The binder covers a strand-rich surface of a DUF4912 domain-containing protein from Eubacteriales, where aromatic and aliphatic side chains lie next to a pair of glutamates. The binder is a helical miniprotein of 87 residues. Every structure and binding outcome here is a prediction, with no experimental measurement behind it.

Target sequence: MDHQHIPVPLPPDYHENALFLLVQSPRVLYVYWELSPGLKDLLEKKEKVQIRLNIEGRGPFYTTEFNMSQKSFYFSDVEPGLTYNCEIGIISHDNLFYPLLRSNSVSTPLDRPADGRTLAEAPPDNLPSSSSWGLPKDDK

Starting binder sequence: MSEAEKLMKRFQELQQTLDFGGDKSEEEKIEQVEETLEELEGLAKDFERLGMRREARRARRYIRAVRRFLDAMLEVRRRRREEERRR

A model of the two together, with the target as the first chain:
């Protein structure tokens, strides 16, 4: 149990938080979150809040600054055939990552097409990709 | 098994149906997501009927996640179909 290493107390509404990870394609994952008011207040007081995509059994694959003003994010260019989970957490004064919220686990399929099938229905370059890395497309 | 336990088990099962295992087409994925959303809506109503408010709220959060996921899939399909008509 690693809850003893969390450097701050969790808010009373912690159980109202959600972090869901789904597979869109062999190389694209979708993450969605809803944060409780208590967790939002806690995170707003921290200087470094991160969202991390982890490969289970290997460790962090991709880490970026968490943008709490959005509800979802796409991880593009992930490796097929692996199992992932996602975490939102803080970097404390000890420069260590402390996860506060963890998603379900998902497994990406292999991206090798079966014989006799075409890729015309969903080629990788038609998917929402790096432009959806939490950056809004409008002028905000 | 109690009705509450059956509902919680079913919620877990429905979450697992959206872990696409590899060879489904875009249309098969969309249909599966749509079918899962229908079942999730019924499940959330069943949780509410039984007074299981926390479980109902979690189910409805998941419904919102999946609906946004479906909207993105449909938008990608719409853009692809529009490009094909212009050729």
């Amino acid at each position: 149990m690693d809850h003893q290493h969390i450097p701050v107390p969790l808010p009373p509404d912690y159980h109202e938080n959600a972090l869901f990870l789904l597979v869109q394609s062999p190389r694209v994952l979708y993450v969605y979150w809803e944060l409780s008011p208590g967790l939002k207040d806690l995170l707003e007081k921290k200087e470094k809040v991160q969202i991390r995509l982890n490969i289970e059994g290997r460790g962090p694959f991709y880490t970026t600054e968490f943008n709490m003003s959005q509800k979802s994010f796409y991880f593009s260019d992930v490796e097929p055939g692996l199992t992932y989970n996602c975490e939102i957490g803080i970097i404390s004064h000890d420069n260590l990552f402390y996860p506060l919220l963890r998603s379900n686990s998902v497994s990406t399929p292999l991206d090798r097409p079966a014989d006799g099938r075409t890729l015309a229905e969903a080629p990788p370059d038609n998917l929402p990709s790096s432009s959806s890395w939490g950056l809004p497309k409008d002028d905000k | 098994m109690s009705e509450a336990e059956k509902l919680m088990k079913r919620f877990q099962e429905l979450q697992q149906t959206l872990d696409f295992g590899g060879d489904k087409s875009e249309e098969e994925k969309i249909e599966q997501v749509e079918e899962t959303l229908e079942e999730l809506e019924g499940l959330a109503k069943d949780f509410e009927r039984l007074g299981m408010r926390r479980e109902a709220r979690r189910a409805r959060r998941y419904i919102r996640a999946v609906r946004r996921f479906l909207d993105a899939m449909l938008e990608v399909r719409r853009r692809r179909r529009e490009e094909e008509r212009r050729r």

The binder's third helix makes most of the starting contacts. Its R57, R61 and R64 form salt bridges with target E16 and E34, while R58, Y62, A65, R68 and F69 lie across target F20, L22, Q24, Y30 and Y32. Each candidate is built on and compared with the reference, the best design so far, initially the starting binder. All substitutions are in the binder.

## Candidate 1: R58->H + F69->L

Computationally, the binder carrying R58->H + F69->L binds comparably to the reference, which stays in place. Both positions are on helix 3. Histidine rests on target F20 as arginine does. Leucine keeps the phenylalanine's contacts with target Q24 and Y30 but no longer reaches L22, and binder K29 loses its hydrogen bond to the target Q24 backbone. A smaller nonpolar side chain seems adequate at 69, at least in this pairing.

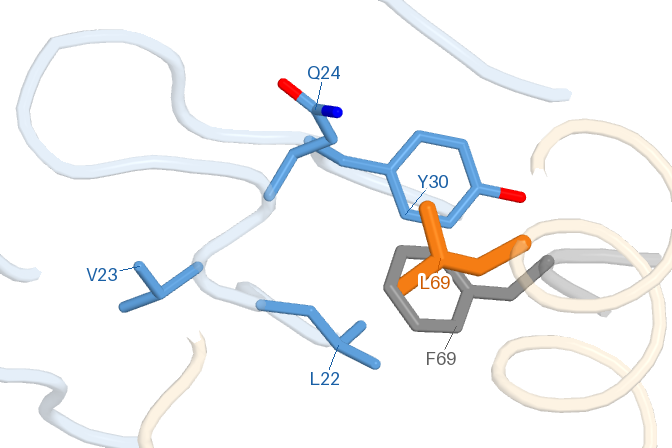
F69->L beside target L22, V23, Q24 and Y30, with the old side chain gray, the new one orange and target residues blue. Each close-up shows one of several predicted models, with close polar atoms joined by dashes; the text follows the consensus of the predictions, so the two can differ.

## Candidate 2: R64->I + R80->K

R64->I + R80->K produces much looser predicted binding than the reference. On helix 3, R64 pairs with target E34, whereas the uncharged isoleucine only grazes E34 and Y32. Binder A65 gains contact with target F20 but loses its backbone hydrogen bond to Y30. Position 80 just brushes target E121 as either residue, so the missing salt bridge is the likelier cause, though the pair does not isolate it.

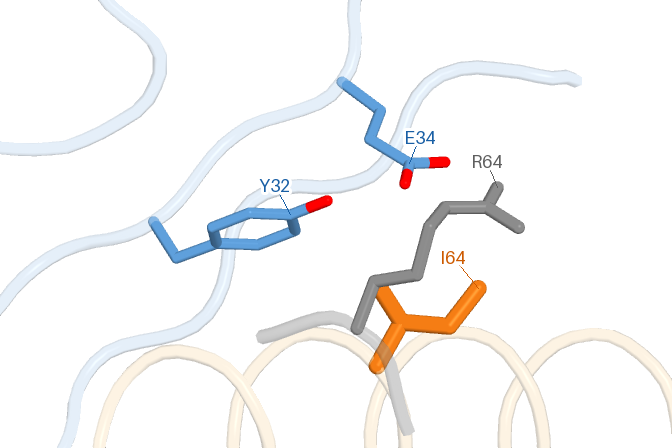
R64->I with target Y32 and E34.

## Candidate 3: K45->R

With K45->R, binding is expected to stay about level with the reference. This helix 2 position keeps its positive charge and has no stable target contact before or after. The pose shifts and binder R58 leaves target F20, apparently at little cost.

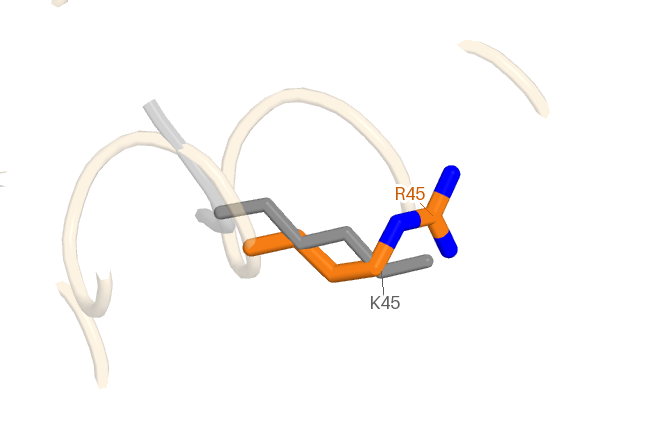
K45->R, with no target residue near enough to draw.

## Candidate 4: F69->Y

In the model, the binder carrying F69->Y binds far less favorably than the reference. Phenylalanine lies against target L22, Q24 and Y30; in a shifted pose, tyrosine lies against F20 and L22. The hydrogen bond from binder K29 to target Q24 disappears, as does the packing of binder R58 on target F20 and binder R61 on target E34. The added hydroxyl, which needs room and a polar partner, may be hard to accommodate in the original site.

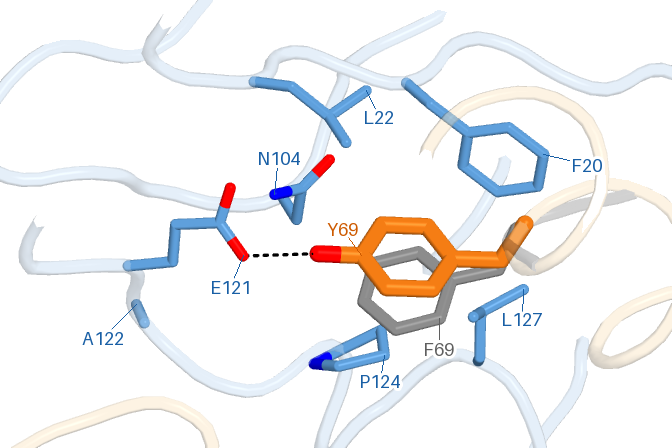
F69->Y with the old binder overlaid on the new pose, showing target F20, L22, N104, E121, A122, P124 and L127.

## Candidate 5: A65->S

A65->S produces much weaker computed binding than the reference. In the middle of helix 3, alanine sits against target Y32 and hydrogen-bonds to Y30 through its backbone. The serine variant adopts a different pose, with S65 touching target V23 and bonding to its backbone. A close fit against an aromatic ring plausibly suits a methyl group better than a hydroxyl.

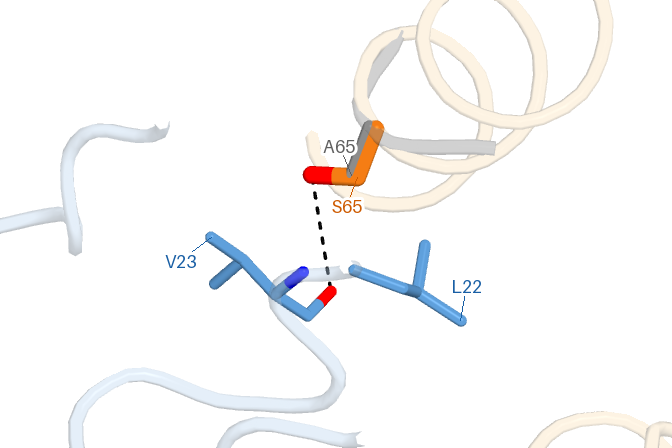
A65->S near target L22 and V23, with the old binder overlaid on the new pose.

## Candidate 6: R57->E + R64->M

Once R57->E + R64->M is introduced, binding is expected to fall far below the reference. These helix 3 arginines form salt bridges with target E16 and E34, respectively. Neither replacement holds a target contact, and the binder docks differently. Removing two positive charges and adding a negative one probably mismatches this acidic patch, but the share of each substitution is unknown.

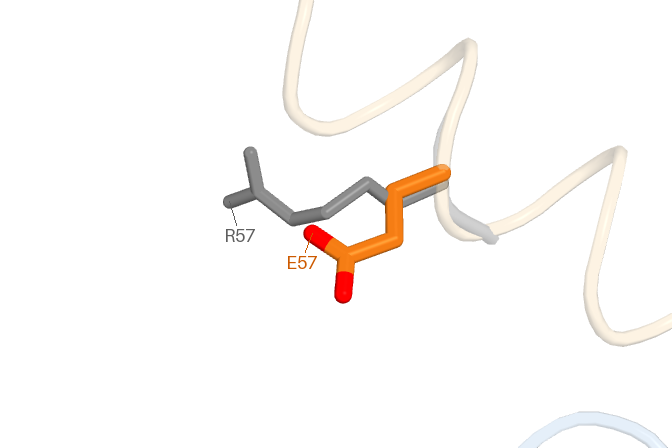
R57->E with the old binder overlaid on the new pose and no target residue within drawing range.

## Candidate 7: R80->T

The binder carrying R80->T is computed to bind about as well as the reference. Near the end of helix 3, arginine makes only glancing contact with target E121, and threonine makes no lasting contact in a shifted pose. This charge appears dispensable, which strengthens the suspicion that position 64 explains candidate 2.

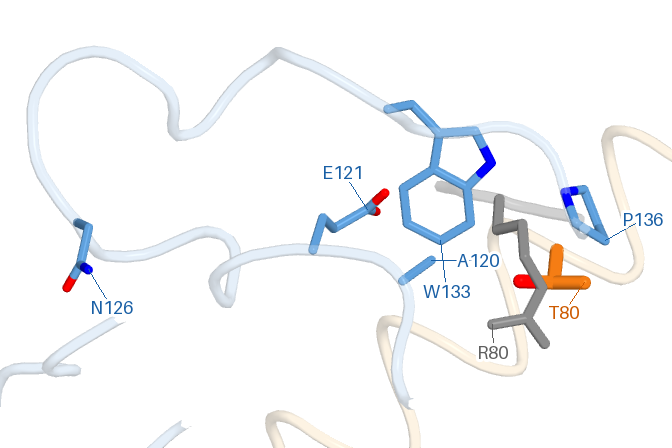
R80->T with target A120, E121, N126, W133 and P136.

## Candidate 8: E26->V + F69->Y

E26->V + F69->Y gives looser predicted binding than the reference. On helix 2, valine gives up the glutamate's marginal contact with target E121. The pose shifts, but tyrosine retains target L22, Q24 and Y30, and adds both packing and a hydrogen bond to the V23 backbone. These extra contacts do not explain the decline; a new hydrogen bond need not repay the cost of taking a hydroxyl out of water.

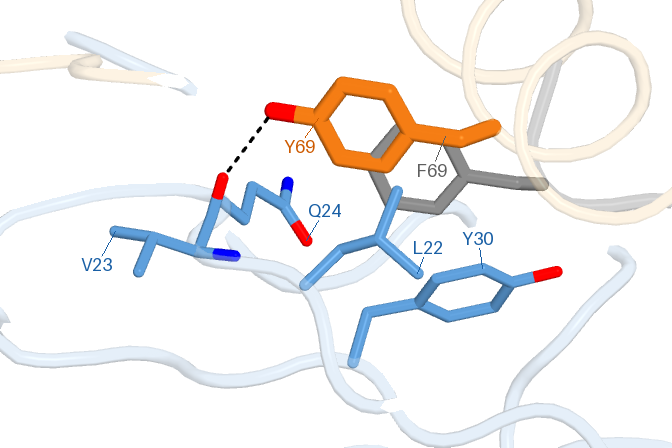
F69->Y among target L22, V23, Q24 and Y30.

## Candidate 9: K24->H + F69->Y

With K24->H + F69->Y, binding is expected to decrease relative to the reference. Binder loop position 24 holds no target contact as either residue. Tyrosine keeps target Q24 and Y30 but loses L22, and the shifted pose drops the hydrogen bonds from binder K29 to target Q24 and binder A65 to target Y30. Tyrosine at 69 is now unfavorable in three settings, suggesting that the hydroxyl is the shared problem.

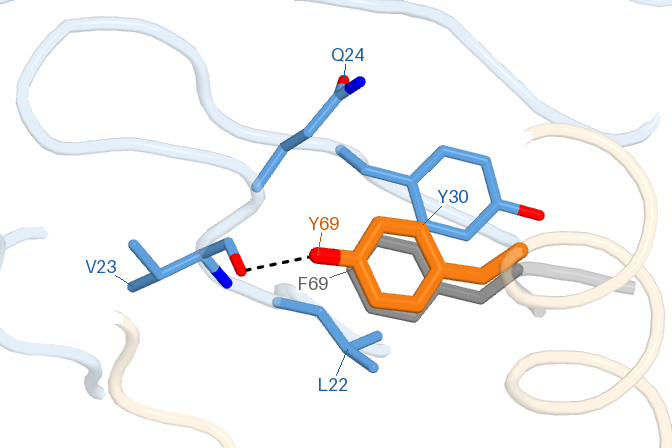
F69->Y next to target L22, V23, Q24 and Y30.

## Candidate 10: D23->G + R58->K

Computationally, the binder carrying D23->G + R58->K binds less favorably than the reference. Binder loop position 23 has no stable contact either way. On helix 3, lysine loses the arginine's packing on target F20, and the pose shifts, breaking hydrogen bonds from binder R61 to target E16 and binder A65 to target Y30. Lysine lacks the flat face that arginine and histidine can offer a ring. Yet candidate 3 loses the same packing harmlessly, so a more flexible glycine loop could also contribute.

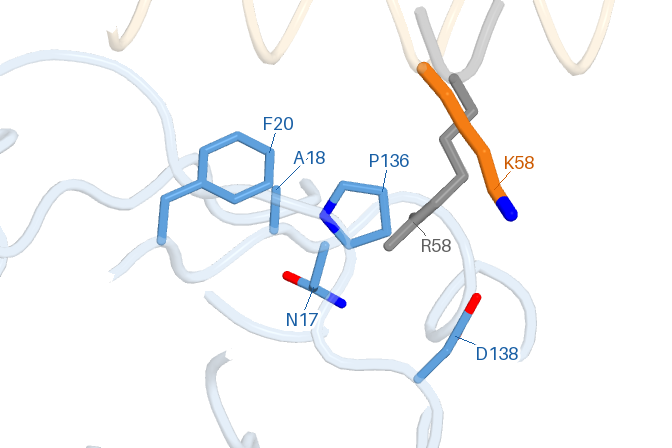
R58->K with target N17, A18, F20, P136 and D138.

## Candidate 11: Y62->K

Y62->K produces far weaker predicted binding than the reference. The helix 3 tyrosine packs against target F20. With lysine, the model cannot place the binder reliably, so no new contacts can be read. A flexible, charged chain is presumably a poor replacement for a ring on this nonpolar surface.

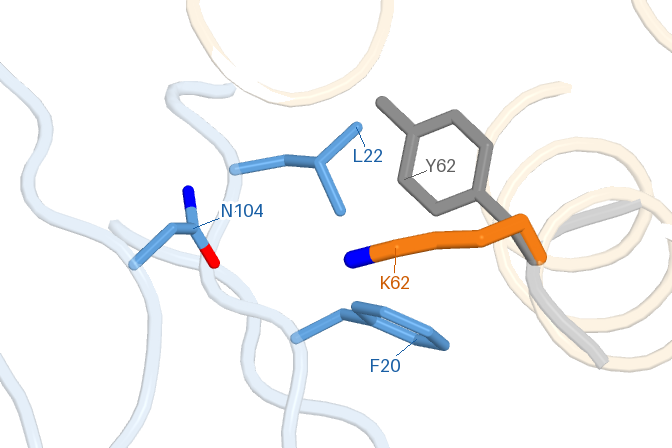
Y62->K overlaid on the earlier design's pose, with target F20, L22 and N104.

## Candidate 12: D19->N

Once D19->N is introduced, binding is expected to increase, and this candidate becomes the reference. In the loop after helix 1, aspartate only skims target V23, V106 and S107. Asparagine settles against V23, and binder R68 gains contact with target K71. The two side chains are similar in shape, so the gain may come from a neutral amide being easier to place beside valine than a charged carboxylate.

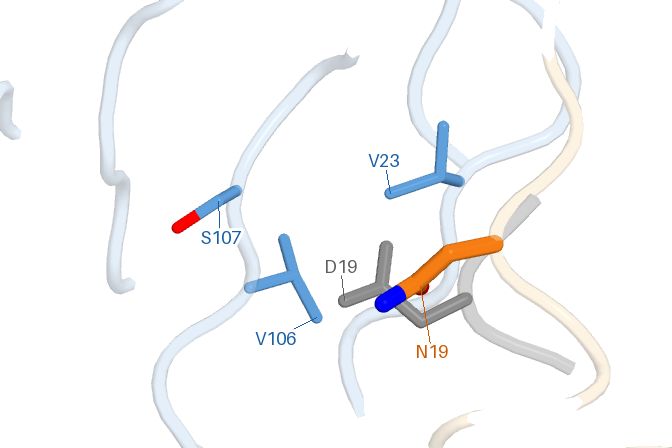
D19->N with target V23, V106 and S107.

## Candidate 13: R64->H + R80->Y

The binder carrying R64->H + R80->Y is modelled to bind less well than the new reference. Histidine, shorter and mostly neutral, replaces the salt bridge to target E34 with a hydrogen bond, while position 80 has no stable contact either way. In the shifted pose, binder R61 leaves target A18, and binder R68 leaves target K71 and S72. All three replacements of R64 accompany a decline, though none is tested alone.

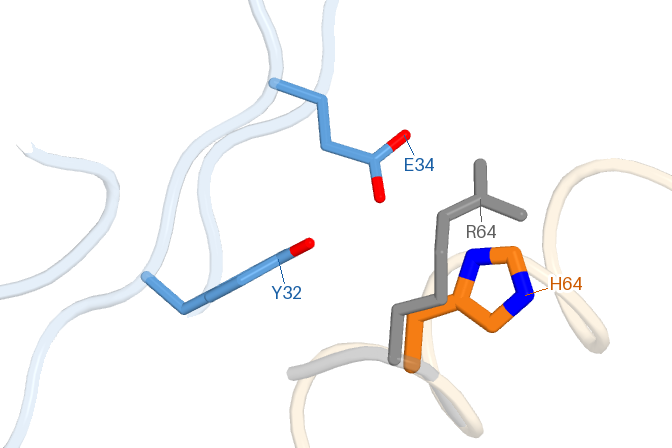
R64->H with target Y32 and E34.

## Candidate 14: L70->Y + M73->F

L70->Y + M73->F produces tighter predicted binding than the reference and replaces it, carrying N19 forward. Neither original helix 3 residue holds a target contact, nor does Y70, but F73 reaches target W133.

As the pose shifts, binder F20 forms a backbone-to-backbone hydrogen bond with target V23, binder R54 packs against target H15, and binder R61 adds a salt bridge to target E34. Contacts from binder L18, K29 and R68 to target L22, Q24 and K71, respectively, are lost. Aromatic packing on the tryptophan is a plausible source of the gain, but an indirect effect of Y70 cannot be excluded.

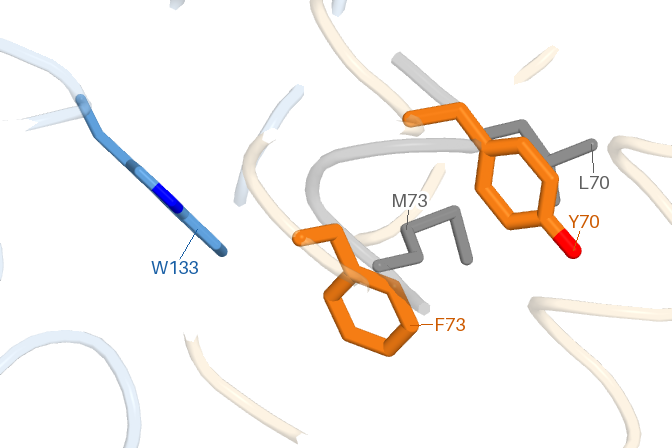
M73->F and L70->Y with target W133.

## Candidate 15: R61->S

With R61->S, binding is expected to remain about level, and the reference is kept. This helix 3 arginine touches target A18 and forms salt bridges with both E16 and E34. Serine offers only a hydrogen bond to E34, and binder R57 trades its salt bridge to target E16 for packing. The contacts do not explain this tolerance, although exposed salt bridges can contribute less than their appearance suggests.

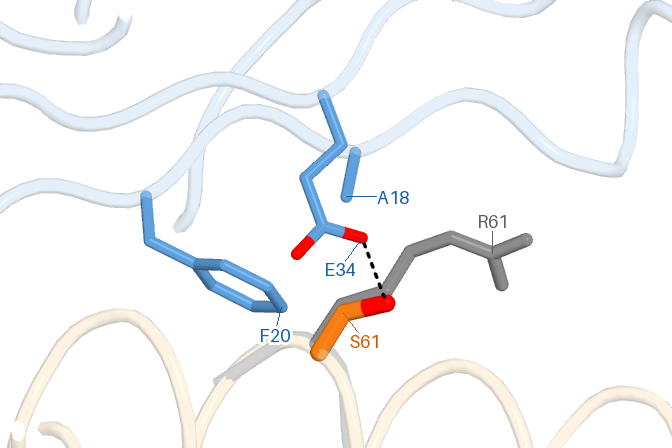
R61->S near target A18, F20 and E34, with the old binder overlaid on the new pose.

## Candidate 16: E41->R + F69->V

Computationally, the binder carrying E41->R + F69->V binds comparably to the reference. Position 41, on helix 2, makes no lasting target contact. Valine keeps only target Y30 of the phenylalanine's partners, but the pose shifts and binder V66 meets target L22, perhaps compensating. Binder R61 loses its packing and hydrogen bond with target E16. As with leucine, a smaller nonpolar residue seems acceptable at 69.

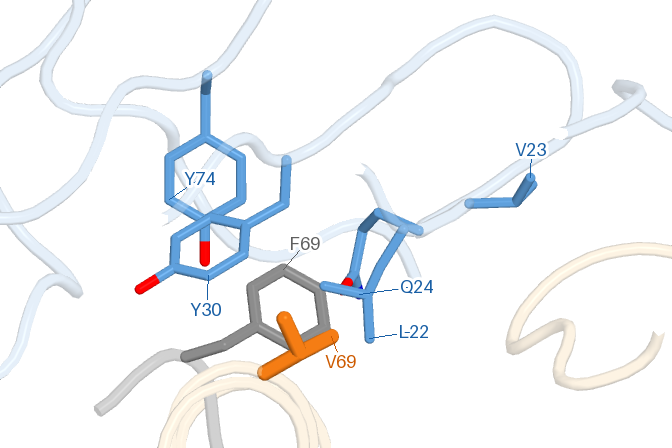
F69->V with target L22, V23, Q24, Y30 and Y74.

## Candidate 17: E41->R

E41->R alone gives predicted binding roughly equivalent to the reference. The pose shifts, but neither side chain engages the target from helix 2. Since this charge reversal has little effect, it is unlikely to be masking a large penalty from valine in candidate 16.

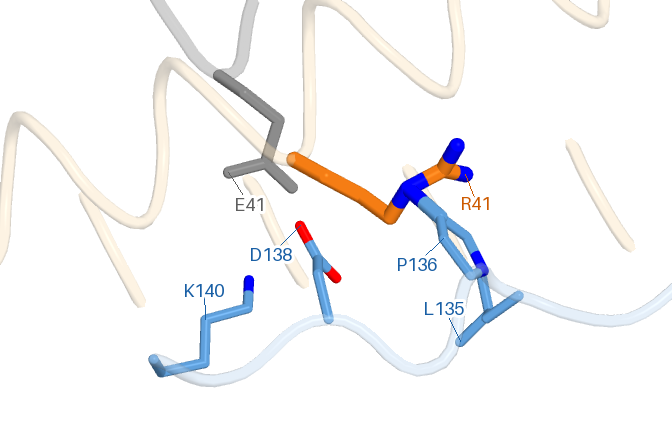
E41->R with target L135, P136, D138 and K140.

## The resulting design

The best design is candidate 14, carrying D19->N + L70->Y + M73->F. It is predicted to bind far better than the starting binder, with a confidently modelled interface.

Final binder sequence: MSEAEKLMKRFQELQQTLNFGGDKSEEEKIEQVEETLEELEGLAKDFERLGMRREARRARRYIRAVRRFYDAFLEVRRRRREEERRR

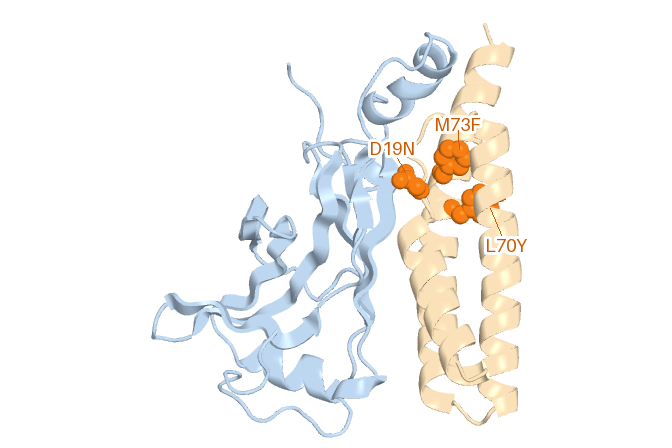
The final complex, with the target pale blue, the binder pale orange and side chains that differ from the start as orange spheres.

## What this target wants

The predictions favor a helix that presents mainly nonpolar surfaces to the target's strands: aromatic Y62 against target F20 and L22, small A65 against target F20 and Y32, and F69 against target L22, Q24 and Y30. Leucine or valine appears tolerable at binder position 69. Farther along, binder F73 and V76 cover target W133, with F73 supported only in combination with Y70. In the binder's loop, neutral asparagine is preferred to aspartate at 19, beside target V23.

At the acidic patch, the predictions favor keeping binder R64 opposite target E34 and, less certainly, R57 opposite target E16, both inferred from paired substitutions. Binder R61 can shrink to serine, and positions 41, 45 and 80 accept the single changes tried. The predictions argue against lysine at binder position 62, serine at 65, tyrosine at 69, and stripping positive charge from 57 and 64 together.